Antibody binding to a mixed polar and hydrophobic site on a polyketide cyclase

A surface that mixes hydrophobic and charged side chains poses a chemical problem: covering its nonpolar groups is favorable, but taking water away from its charges is costly unless they find new partners. This site on a polyketide cyclase from Mycobacteriales is such a surface, with leucine, valine and aromatic residues lying among arginines, acids and glutamines on helices, strands and loops.

Target sequence: MTGPARSAREVVELYNLVVWNECNLELAGELLADNVIRHEVGATHTLTNAQAVQRVADVWRLFDSLHLALRVVIAGQDGEHVAIVYDSTMTTGDGQQTNVASIEVFRVVAGRITEVWNCGYQQGVWN

The binder is an antibody Fv, made of heavy (VH) and light (VL) variable domains.

Starting design: VH: QVQLVQSGAEVKKPGASVKVSCKAFGYSFVMNLIHWVRQAPGQGLEWVGWILGLSGKTNYAQKFQGRVTMTRDTSISTAYMELSRLRSDDTAVYYCARSNFLELGSIIWGQGTMVTVSS VL: DIQMTQSPSSVSASVGDRVTIACRASESSDLLVNWYQQRPGKAPQLLIYAEDALQSGVPSRFSGSGSGTDFTLTINSLQPEDFATYYCQQDGSDQMTFGGGTKLEIK

Here is the predicted structure of the unmutated complex.
């Protein structure tokens, strides 16, 4: 039915380093579950697979390039939770740049992202 | 903590132009899309366009293409909307609204600016 | 090129009633739908985002649901402060597309 199972860490690394850095929407569809719960402070919401893929496309529509660097990756002992510390550089067509930094926790079940925890985005990079 | 404060009411004659400002407080301006939405008296909400704080890239509703210009000044965290060749049916409250392009549910509205076009 | 059609355009109701407001997209999309409340003389305020997520501070008597082309806002046990105009809106980085609005009036 499926090929070799991807670990939770591999799924999260591909999602950040390939889906986001290359705008690989086909891979996004493979790595995201049928429904993805996004946890924010004080609220949650659920995206379908297609809506979660569209979120990547929507951000890429604003910029000419996007490069996300993973600073720290921590895989949980449960084989499901992966925490990342990352920042991204987004560049517009006139060469202007900004940076966004965050910490996220992903839950991965059966090779697909089912939940994401995020407490906000800061302008800048990790030092 | 994010707050948008708009410039005061304007009265204009047909054929003139108006420039409305929207100053952002308490958040990084460059990560925002600033939308402009208008509401004629007794009518619904009508999207005019947006501007990206970072680059000044704009996207205008087709109805306003050629008459609207959106700009921003990142040094004072302020977006502007200028509407030219005003007609009486441009009379409306003009709102700015911001969203962070990474966060769902981040829409915050300014208080609105009444623009009255009358002869 | 999606249009959002709200129904009804107005509703008369009493305090304590349950009200459902419908919003229909002209075609299915993968963009999200938000709901706004606008009290007279005030700016709109985000009420529900992503179809069913309550904004911070919104009472639990408000709920949203829907998918594809059909979306609803439900208000259970109306309170005096709920008499306002409600707008659905399709969200995305491309543009904001609003429904025509539903005015909820006291009977």
């Amino acid at each position: 039915m499926t090929g070799p199972a991807r670990s939770a860490r591999e799924v999260v690394e591909l999602y950040n380093l390939v889906v986001w850095n290359e705008c690989n929407l086909e891979l996004a569809g493979e790595l995201l579950a049928d429904n993805v719960i996004r946890h924010e402070v004080g609220a949650t919401h659920t995206l379908t697979n297609a809506q979660a893929v569209q979120r990547v496309a929507d951000v890429w529509r604003l910029f000419d390039s996007l490069h996300l660097a993973l600073r720290v990756v921590i895989a949980g002992q449960d084989g499901e939770h992966v925490a990342i510390v990352y920042d991204s550089t987004m560049t517009t067509g006139d060469g202007q740049q900004t940076n966004v930094a965050s910490i996220e926790v992903f839950r991965v079940v059966a090779g697909r992202i089912t939940e994401v925890w995020n407490c906000g985005y800061q302008q800048g990079v990790w030092n | 903590q994010v707050q948008l404060v708009q410039s005061g009411a304007e009265v204009k004659k047909p054929g003139a132009s108006v420039k409305v400002s929207c100053k952002a407080f308490g958040y990084s301006f460059v990560m925002n899309l600033i939308h402009w939405v208008r509401q004629a008296p007794g009518q619904g909400l009508e999207w005019v366009g947006w501007i990206l704080g970072l680059s000044g890239k704009t996207n205008y509703a087709q109805k306003f293409q050629g008459r609207v210009t959106m700009t921003r000044d990142t040094s004072i965290s302020t977006a502007y909307m200028e509407l030219s060749r005003l007609r009486s049916d441009d009379t409306a409250v003009y709102y700015c609204a911001r969203s962070n392009f990474l966060e769902l549910g981040s829409i915050i509205w300014g208080q609105g600016t009444m623009v009255t076009v009358s002869s | 090129d999606i249009q959002m059609t709200q129904s009804p355009s107005s509703v008369s109701a009493s305090v304590g009633d349950r009200v459902t407001i419908a919003c229909r997209a002209s075609e299915s999309s993968d963009l999200l739908v938000n709901w706004y409340q606008q009290r007279p003389g005030k700016a709109p305020q985000l009420l529900i985002y992503a179809e069913d997520a309550l904004q911070s501070g919104v009472p639990s008597r408000f709920s949203g649901s829907g998918s594809g082309t059909d979306f609803t806002l439900t208000i259970n046990s109306l309170q005096p402060e709920d008499f306002a105009t409600y707008y659905c809106q399709q969200d995305g980085s491309d543009q904001m597309t609003f429904g025509g609005g539903t005015k909820l009036e006291i009977k």

Numbering is sequential along each chain and follows no antibody scheme. Binder residues are marked VH or VL, and all others belong to the target. Every structure and binding outcome here is predicted by computation, and none is measured. Each design is made from and compared with the working design, the best so far.

Design 1. VH V30→H in CDR-H1 is paired with VH L54→Y in CDR-H2. The valine only grazes T98 and Q123, while the leucine rests against F63, T92, Q97 and T98. Predicted binding is essentially unchanged, and the starting design stays. The histidine lies against Q123, the tyrosine covers Q96, Q97 and T98, and VH M31 reaches Y121. These gains may offset the loss of contact with F63 and T92.

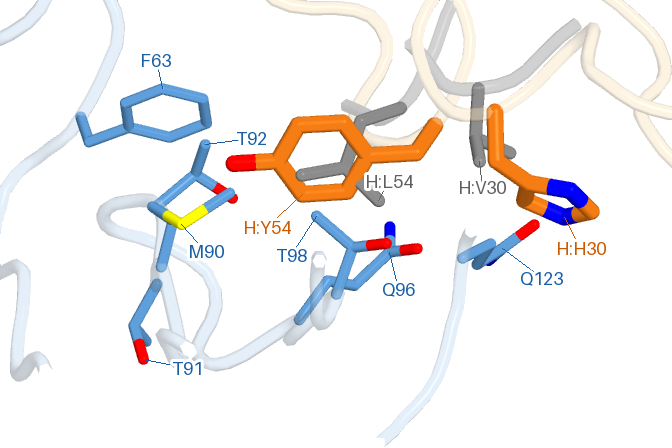
VH L54→Y and VH V30→H near target F63, T92, Q96, T98 and Q123, with old side chains in gray, new ones in orange and target residues in blue. Each close-up shows one of several predicted models, with close polar atoms joined by dashes; the description keeps to bonds found in a majority of the models.

Design 2. The mutations are VH S28→D in CDR-H1 and VH S55→N in CDR-H2. The first serine hydrogen-bonds to Q123, and the second sits against T92. The design ranks about the same and is not kept. The aspartate scarcely reaches Q123, whereas the asparagine adds a hydrogen bond to T92, so one polar interaction plausibly replaces another.

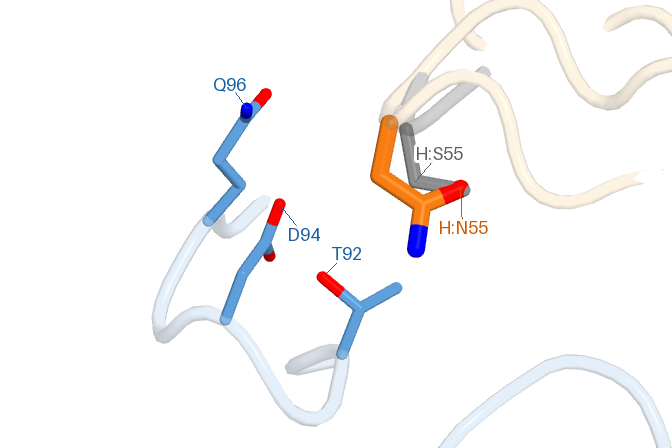
VH S55→N beside target T92, D94 and Q96.

Design 3. Two conservative mutations fall in CDR-H1, VH S28→T and VH M31→L. The serine bonds to Q123 and the methionine contacts V100. With predicted binding unchanged, neither is carried forward. Leucine preserves the V100 contact, but threonine only brushes Q123. VH L54 also loses T92, and VH L102 loses V59. The hydrogen bond to Q123 appears dispensable.

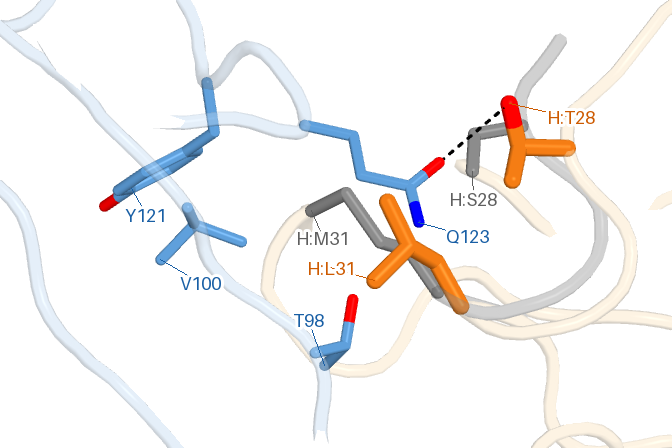
VH M31→L and VH S28→T with target T98, V100, Y121 and Q123.

Design 4. CDR-H3 receives VH F101→W and VH E103→Y. The phenylalanine sits on a hydrophobic patch of L62, F63 and M90, and the glutamate lies along Y121. The result is level with the working design, which stays. Tryptophan adds V59 to the patch and tyrosine hydrogen-bonds to the backbone of Y121. Between them, however, VH L102 loses V59 and its own backbone bond to R55. The larger rings seem to redistribute contact without a net gain.

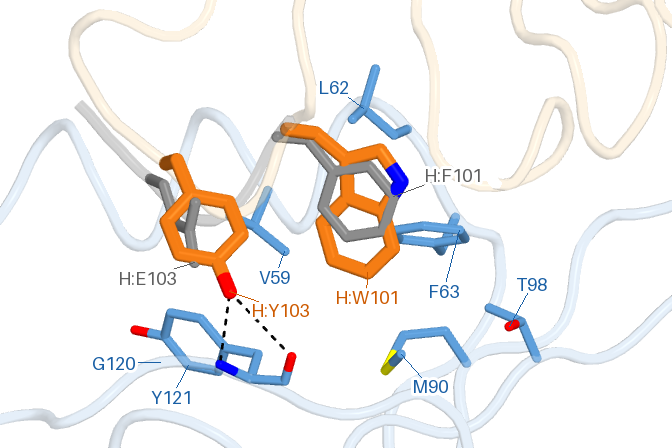
VH F101→W and VH E103→Y among target V59, L62, F63, M90 and Y121.

Design 5. VL D30→N in CDR-L1 comes with VL M96→W in CDR-L3. The aspartate lies against A50 and Q54 on a target helix, and the methionine has no lasting target contact. Predicted binding is improved, and this becomes the working design. Asparagine keeps the same partners and tryptophan finds none, while VH L54 loses F63 and VH L102 loses V59. The contacts do not explain the gain, and neither mutation can be credited alone.

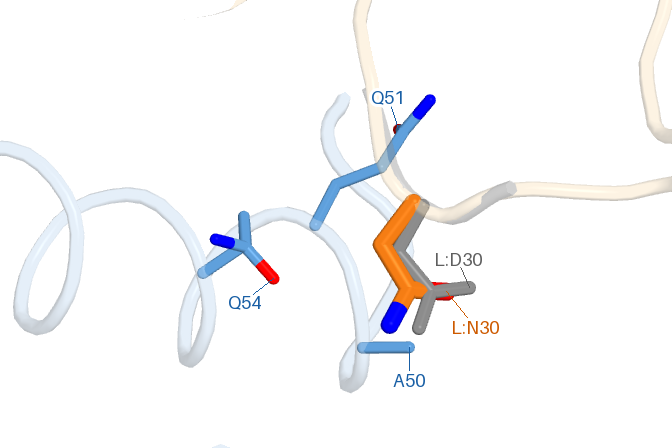
VL D30→N next to target A50, Q51 and Q54.

Design 6. VH L102→V shortens a CDR-H3 side chain that contacts V100 and Y121, and VL L32→Y enlarges a CDR-L1 side chain that contacts L47 and Q51. The design ranks far worse and is dropped. Valine retains only Y121, tyrosine retains only L47, and VH M31 also leaves V100. Poorer coverage of V100 is a plausible cause, although either mutation could be responsible.

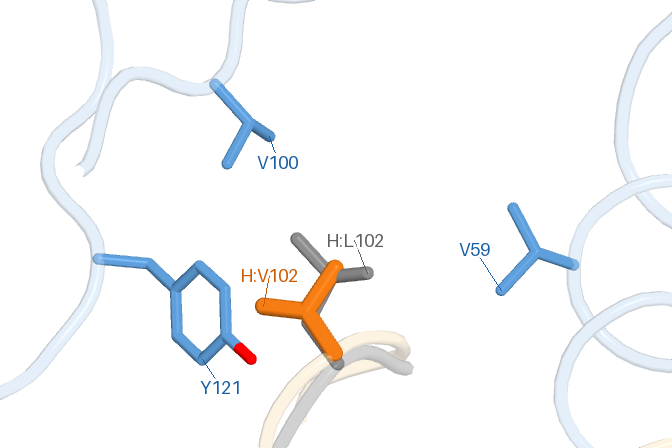
VH L102→V with target V59, V100 and Y121.

Design 7. VH L102→P replaces the same leucine on V100 and Y121, while VL Y49→K replaces a framework tyrosine that hydrogen-bonds to E40. Predicted binding is greatly reduced, so the working design stands. Proline contacts R55 and Y121, with a backbone bond to R55, but misses V100. Lysine merely skims H45 and forms no salt bridge with E40. The whole binder shifts, gaining contacts that include a salt bridge from VH E103 to R38 and losing hydrogen bonds to Q96 and Q123. A constrained loop, the missing tyrosine or both may underlie the shift.

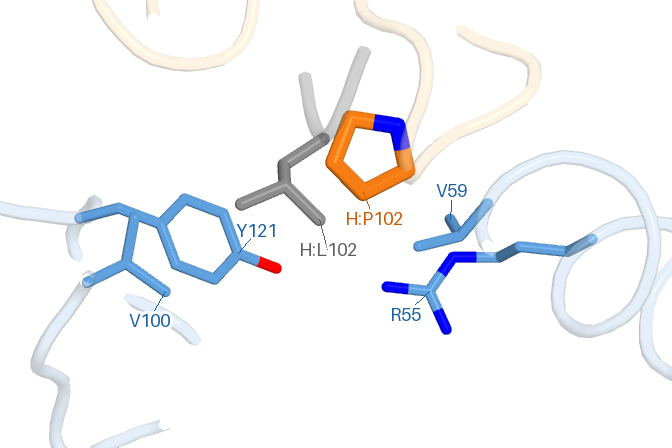
VH L102→P with target R55, V59, V100 and Y121.

Design 8. VL L31→A in CDR-L1 is combined with VL Q55→K in CDR-L2. The leucine makes only glancing contact with Q51 and Q54, and the glutamine has no consistent target partner. This design is superior by the score, and both mutations are carried forward. Alanine just reaches Q51, lysine stays off the target, and VH L54 regains F63. Trimming a poorly buried leucine or changing the charge might help, but the contacts do not settle the cause.

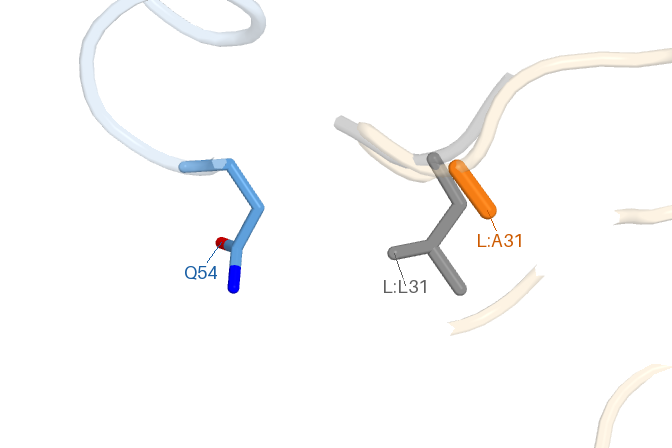
VL L31→A beside target Q54.

Design 9. The single mutation VH L54→S removes a side chain spread across F63, T92, Q96, Q97 and T98. Predicted binding is about the same, and leucine stays. Serine makes only faint contacts, but neighboring VH L52 now meets F63 and may compensate. A residue can touch much of the target and still be replaceable.

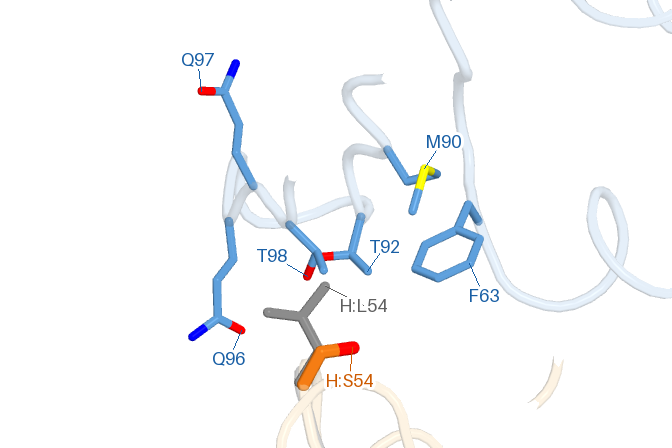
VH L54→S facing target F63, T92, Q96, Q97 and T98.

Design 10. Adjacent CDR-L2 positions change together, VL A53→T and VL L54→F. The alanine lightly touches T44 and H45, and the leucine grazes A43. The design ranks worse and is set aside. Threonine remains marginal along this target strand, phenylalanine holds no contact, and VL L32 loses L47. The added bulk may disturb nearby packing while supplying little of its own.

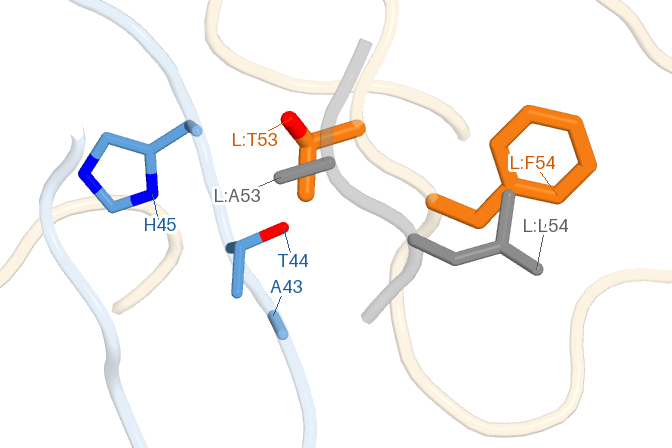
VL A53→T and VL L54→F along target A43, T44 and H45.

Design 11. In CDR-H1, VH S28→Y replaces the serine bonded to Q123, and VH V30→L replaces the valine at the fringe of T98 and Q123. The ranking hardly moves, and the working design is retained. Tyrosine lies on V100 and Q123, and leucine on T98. VH M31 leaves Q123 for F63 and M90, both of which VH F101 loses. This looks like an even exchange, with one hydrophobic side chain taking over from another.

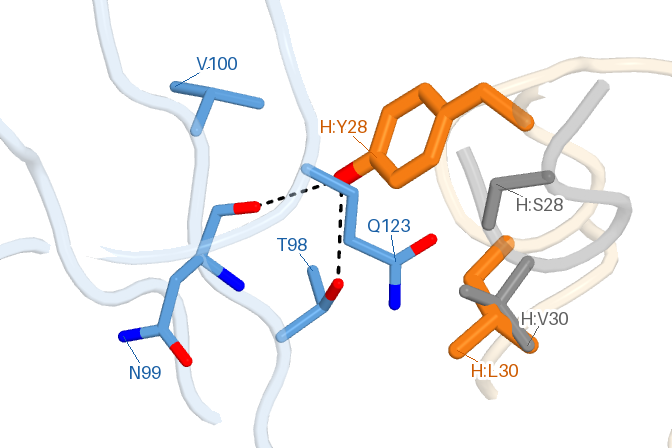
VH S28→Y and VH V30→L near target T98, N99, V100 and Q123.

Design 12. VH L102→D, alone, puts a carboxylate where leucine contacts V100 and Y121. The design is far inferior by the score and is discarded. Aspartate forms a salt bridge with R55 and keeps Y121 but loses V100. Other losses include the contact of VH F101 with M90. The ion pair probably cannot repay the cost of dehydrating a charge and giving up hydrophobic packing. All three replacements at this position fail to hold V100.

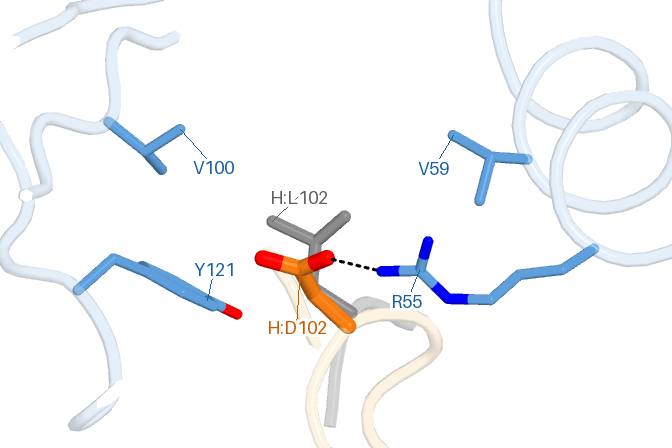
VH L102→D with target R55, V59, V100 and Y121.

Design 13. VL S93→L in CDR-L3 replaces a serine that hydrogen-bonds to D58 and R61. The design ranks better and becomes the working design. Leucine gives up those bonds, lies against both residues and extends to L62, while VH L52 gains F63. Exposed hydrogen bonds compete with water, so covering L62 and the carbon portions of its charged neighbors is likely worth more.

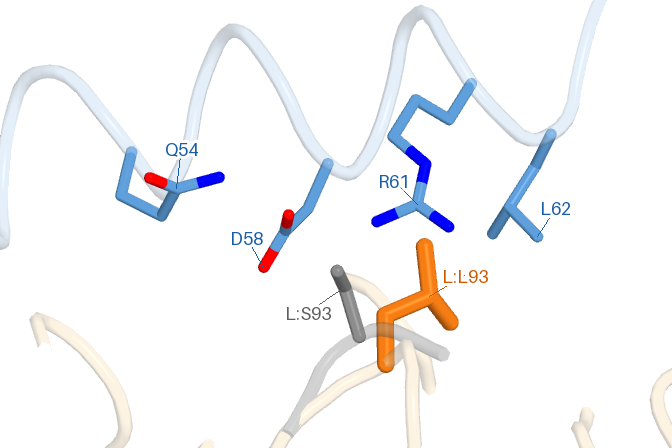
VL S93→L with target Q54, D58, R61 and L62.

Design 14. VH V30→L is now paired with VL L93→K. The valine brushes T98 and Q123, and the leucine covers D58, R61 and L62. Predicted binding is sharply reduced, and neither mutation is kept. VH L30 hardly meets Q123, while lysine loses L62 and only skirts D58 and R61. VH M31 loses Q123, and VH L52 loses F63. Since VH V30→L is tolerated in design 11, lysine is the likelier cause, perhaps through lost packing and repulsion from R61, though it is not tested alone.

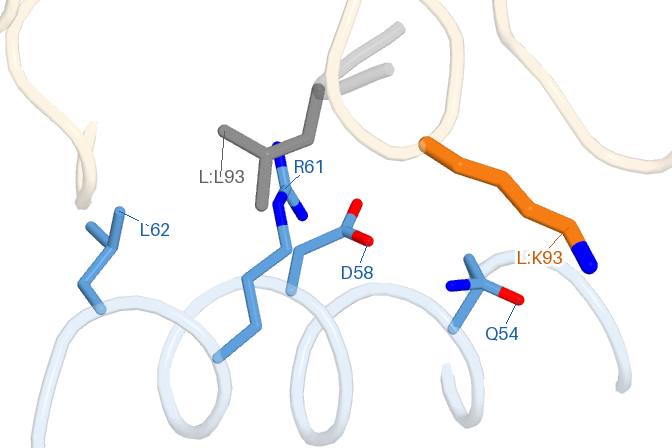
VL L93→K with target Q54, D58, R61 and L62.

Design 15. VH L104→Y in CDR-H3 accompanies VL D52→S in CDR-L2. The leucine rests on H45, and the aspartate is in slight contact with H45 and T46. Predicted binding is improved, and both mutations enter the working design. Tyrosine keeps H45, reaches L47 and R55, and hydrogen-bonds to R55, while serine holds no target contact. A ring with a polar tip plausibly suits this mixed surface, although removing the aspartate's charge may also contribute.

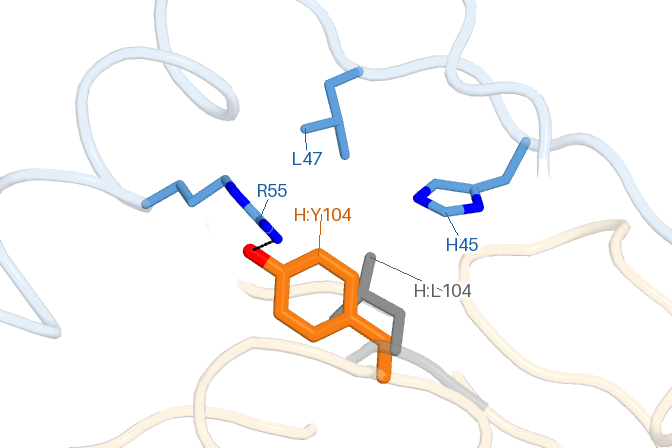
VH L104→Y among target H45, L47 and R55.

Design 16. VL D94→S in CDR-L3 replaces an aspartate that forms a salt bridge with R61. Predicted binding is effectively unchanged, so aspartate remains. Serine hydrogen-bonds to the same arginine, and VH M31 picks up T98. A neutral polar partner seems to serve about as well here as a charged one.

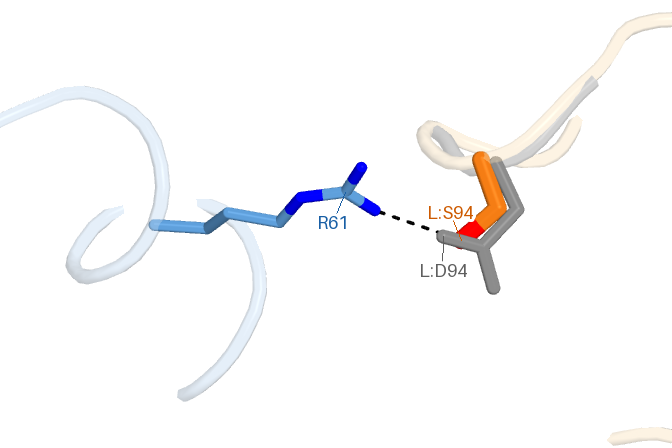
VL D94→S beside target R61.

The best overall is design 15, which carries VH L104→Y together with VL D30→N, L31→A, D52→S, Q55→K, S93→L and M96→W. It ranks far better than the start, and its interface is predicted with confidence.

Final design: VH: QVQLVQSGAEVKKPGASVKVSCKAFGYSFVMNLIHWVRQAPGQGLEWVGWILGLSGKTNYAQKFQGRVTMTRDTSISTAYMELSRLRSDDTAVYYCARSNFLEYGSIIWGQGTMVTVSS VL: DIQMTQSPSSVSASVGDRVTIACRASESSNALVNWYQQRPGKAPQLLIYAESALKSGVPSRFSGSGSGTDFTLTINSLQPEDFATYYCQQDGLDQWTFGGGTKLEIK

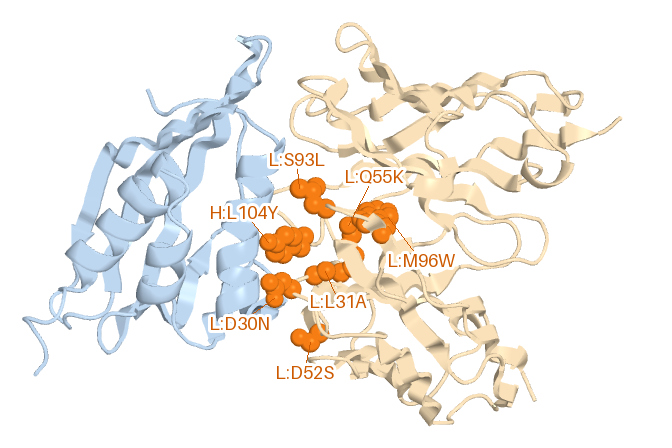
The whole final complex, with the target in pale blue, the binder in pale orange and side chains that differ from the start as orange spheres.

The predictions favor a binder that covers this target's hydrophobic groups, with CDR-H3 carrying much of the interface. The clearest preference is leucine at VH 102, against V100 and Y121. Beside it, an aromatic ring at VH 101 covers L62, F63 and M90, and tyrosine at VH 104, introduced alongside another mutation, spans H45, L47 and R55. At VL 93, leucine is favored over serine, joining VH W50 and VH L52 around L62. Polar partners complete the modelled site: VL Y49 for E40, and aspartate or serine at VL 94 for R61. VH positions 28, 30, 54 and 55 appear tolerant.

The predictions argue against aspartate at VH 102, even with a salt bridge available. On the less certain evidence of paired mutations, they also disfavor valine or proline there, lysine at VL 93 or VL 49, and extra bulk at VL 32, VL 53 and VL 54.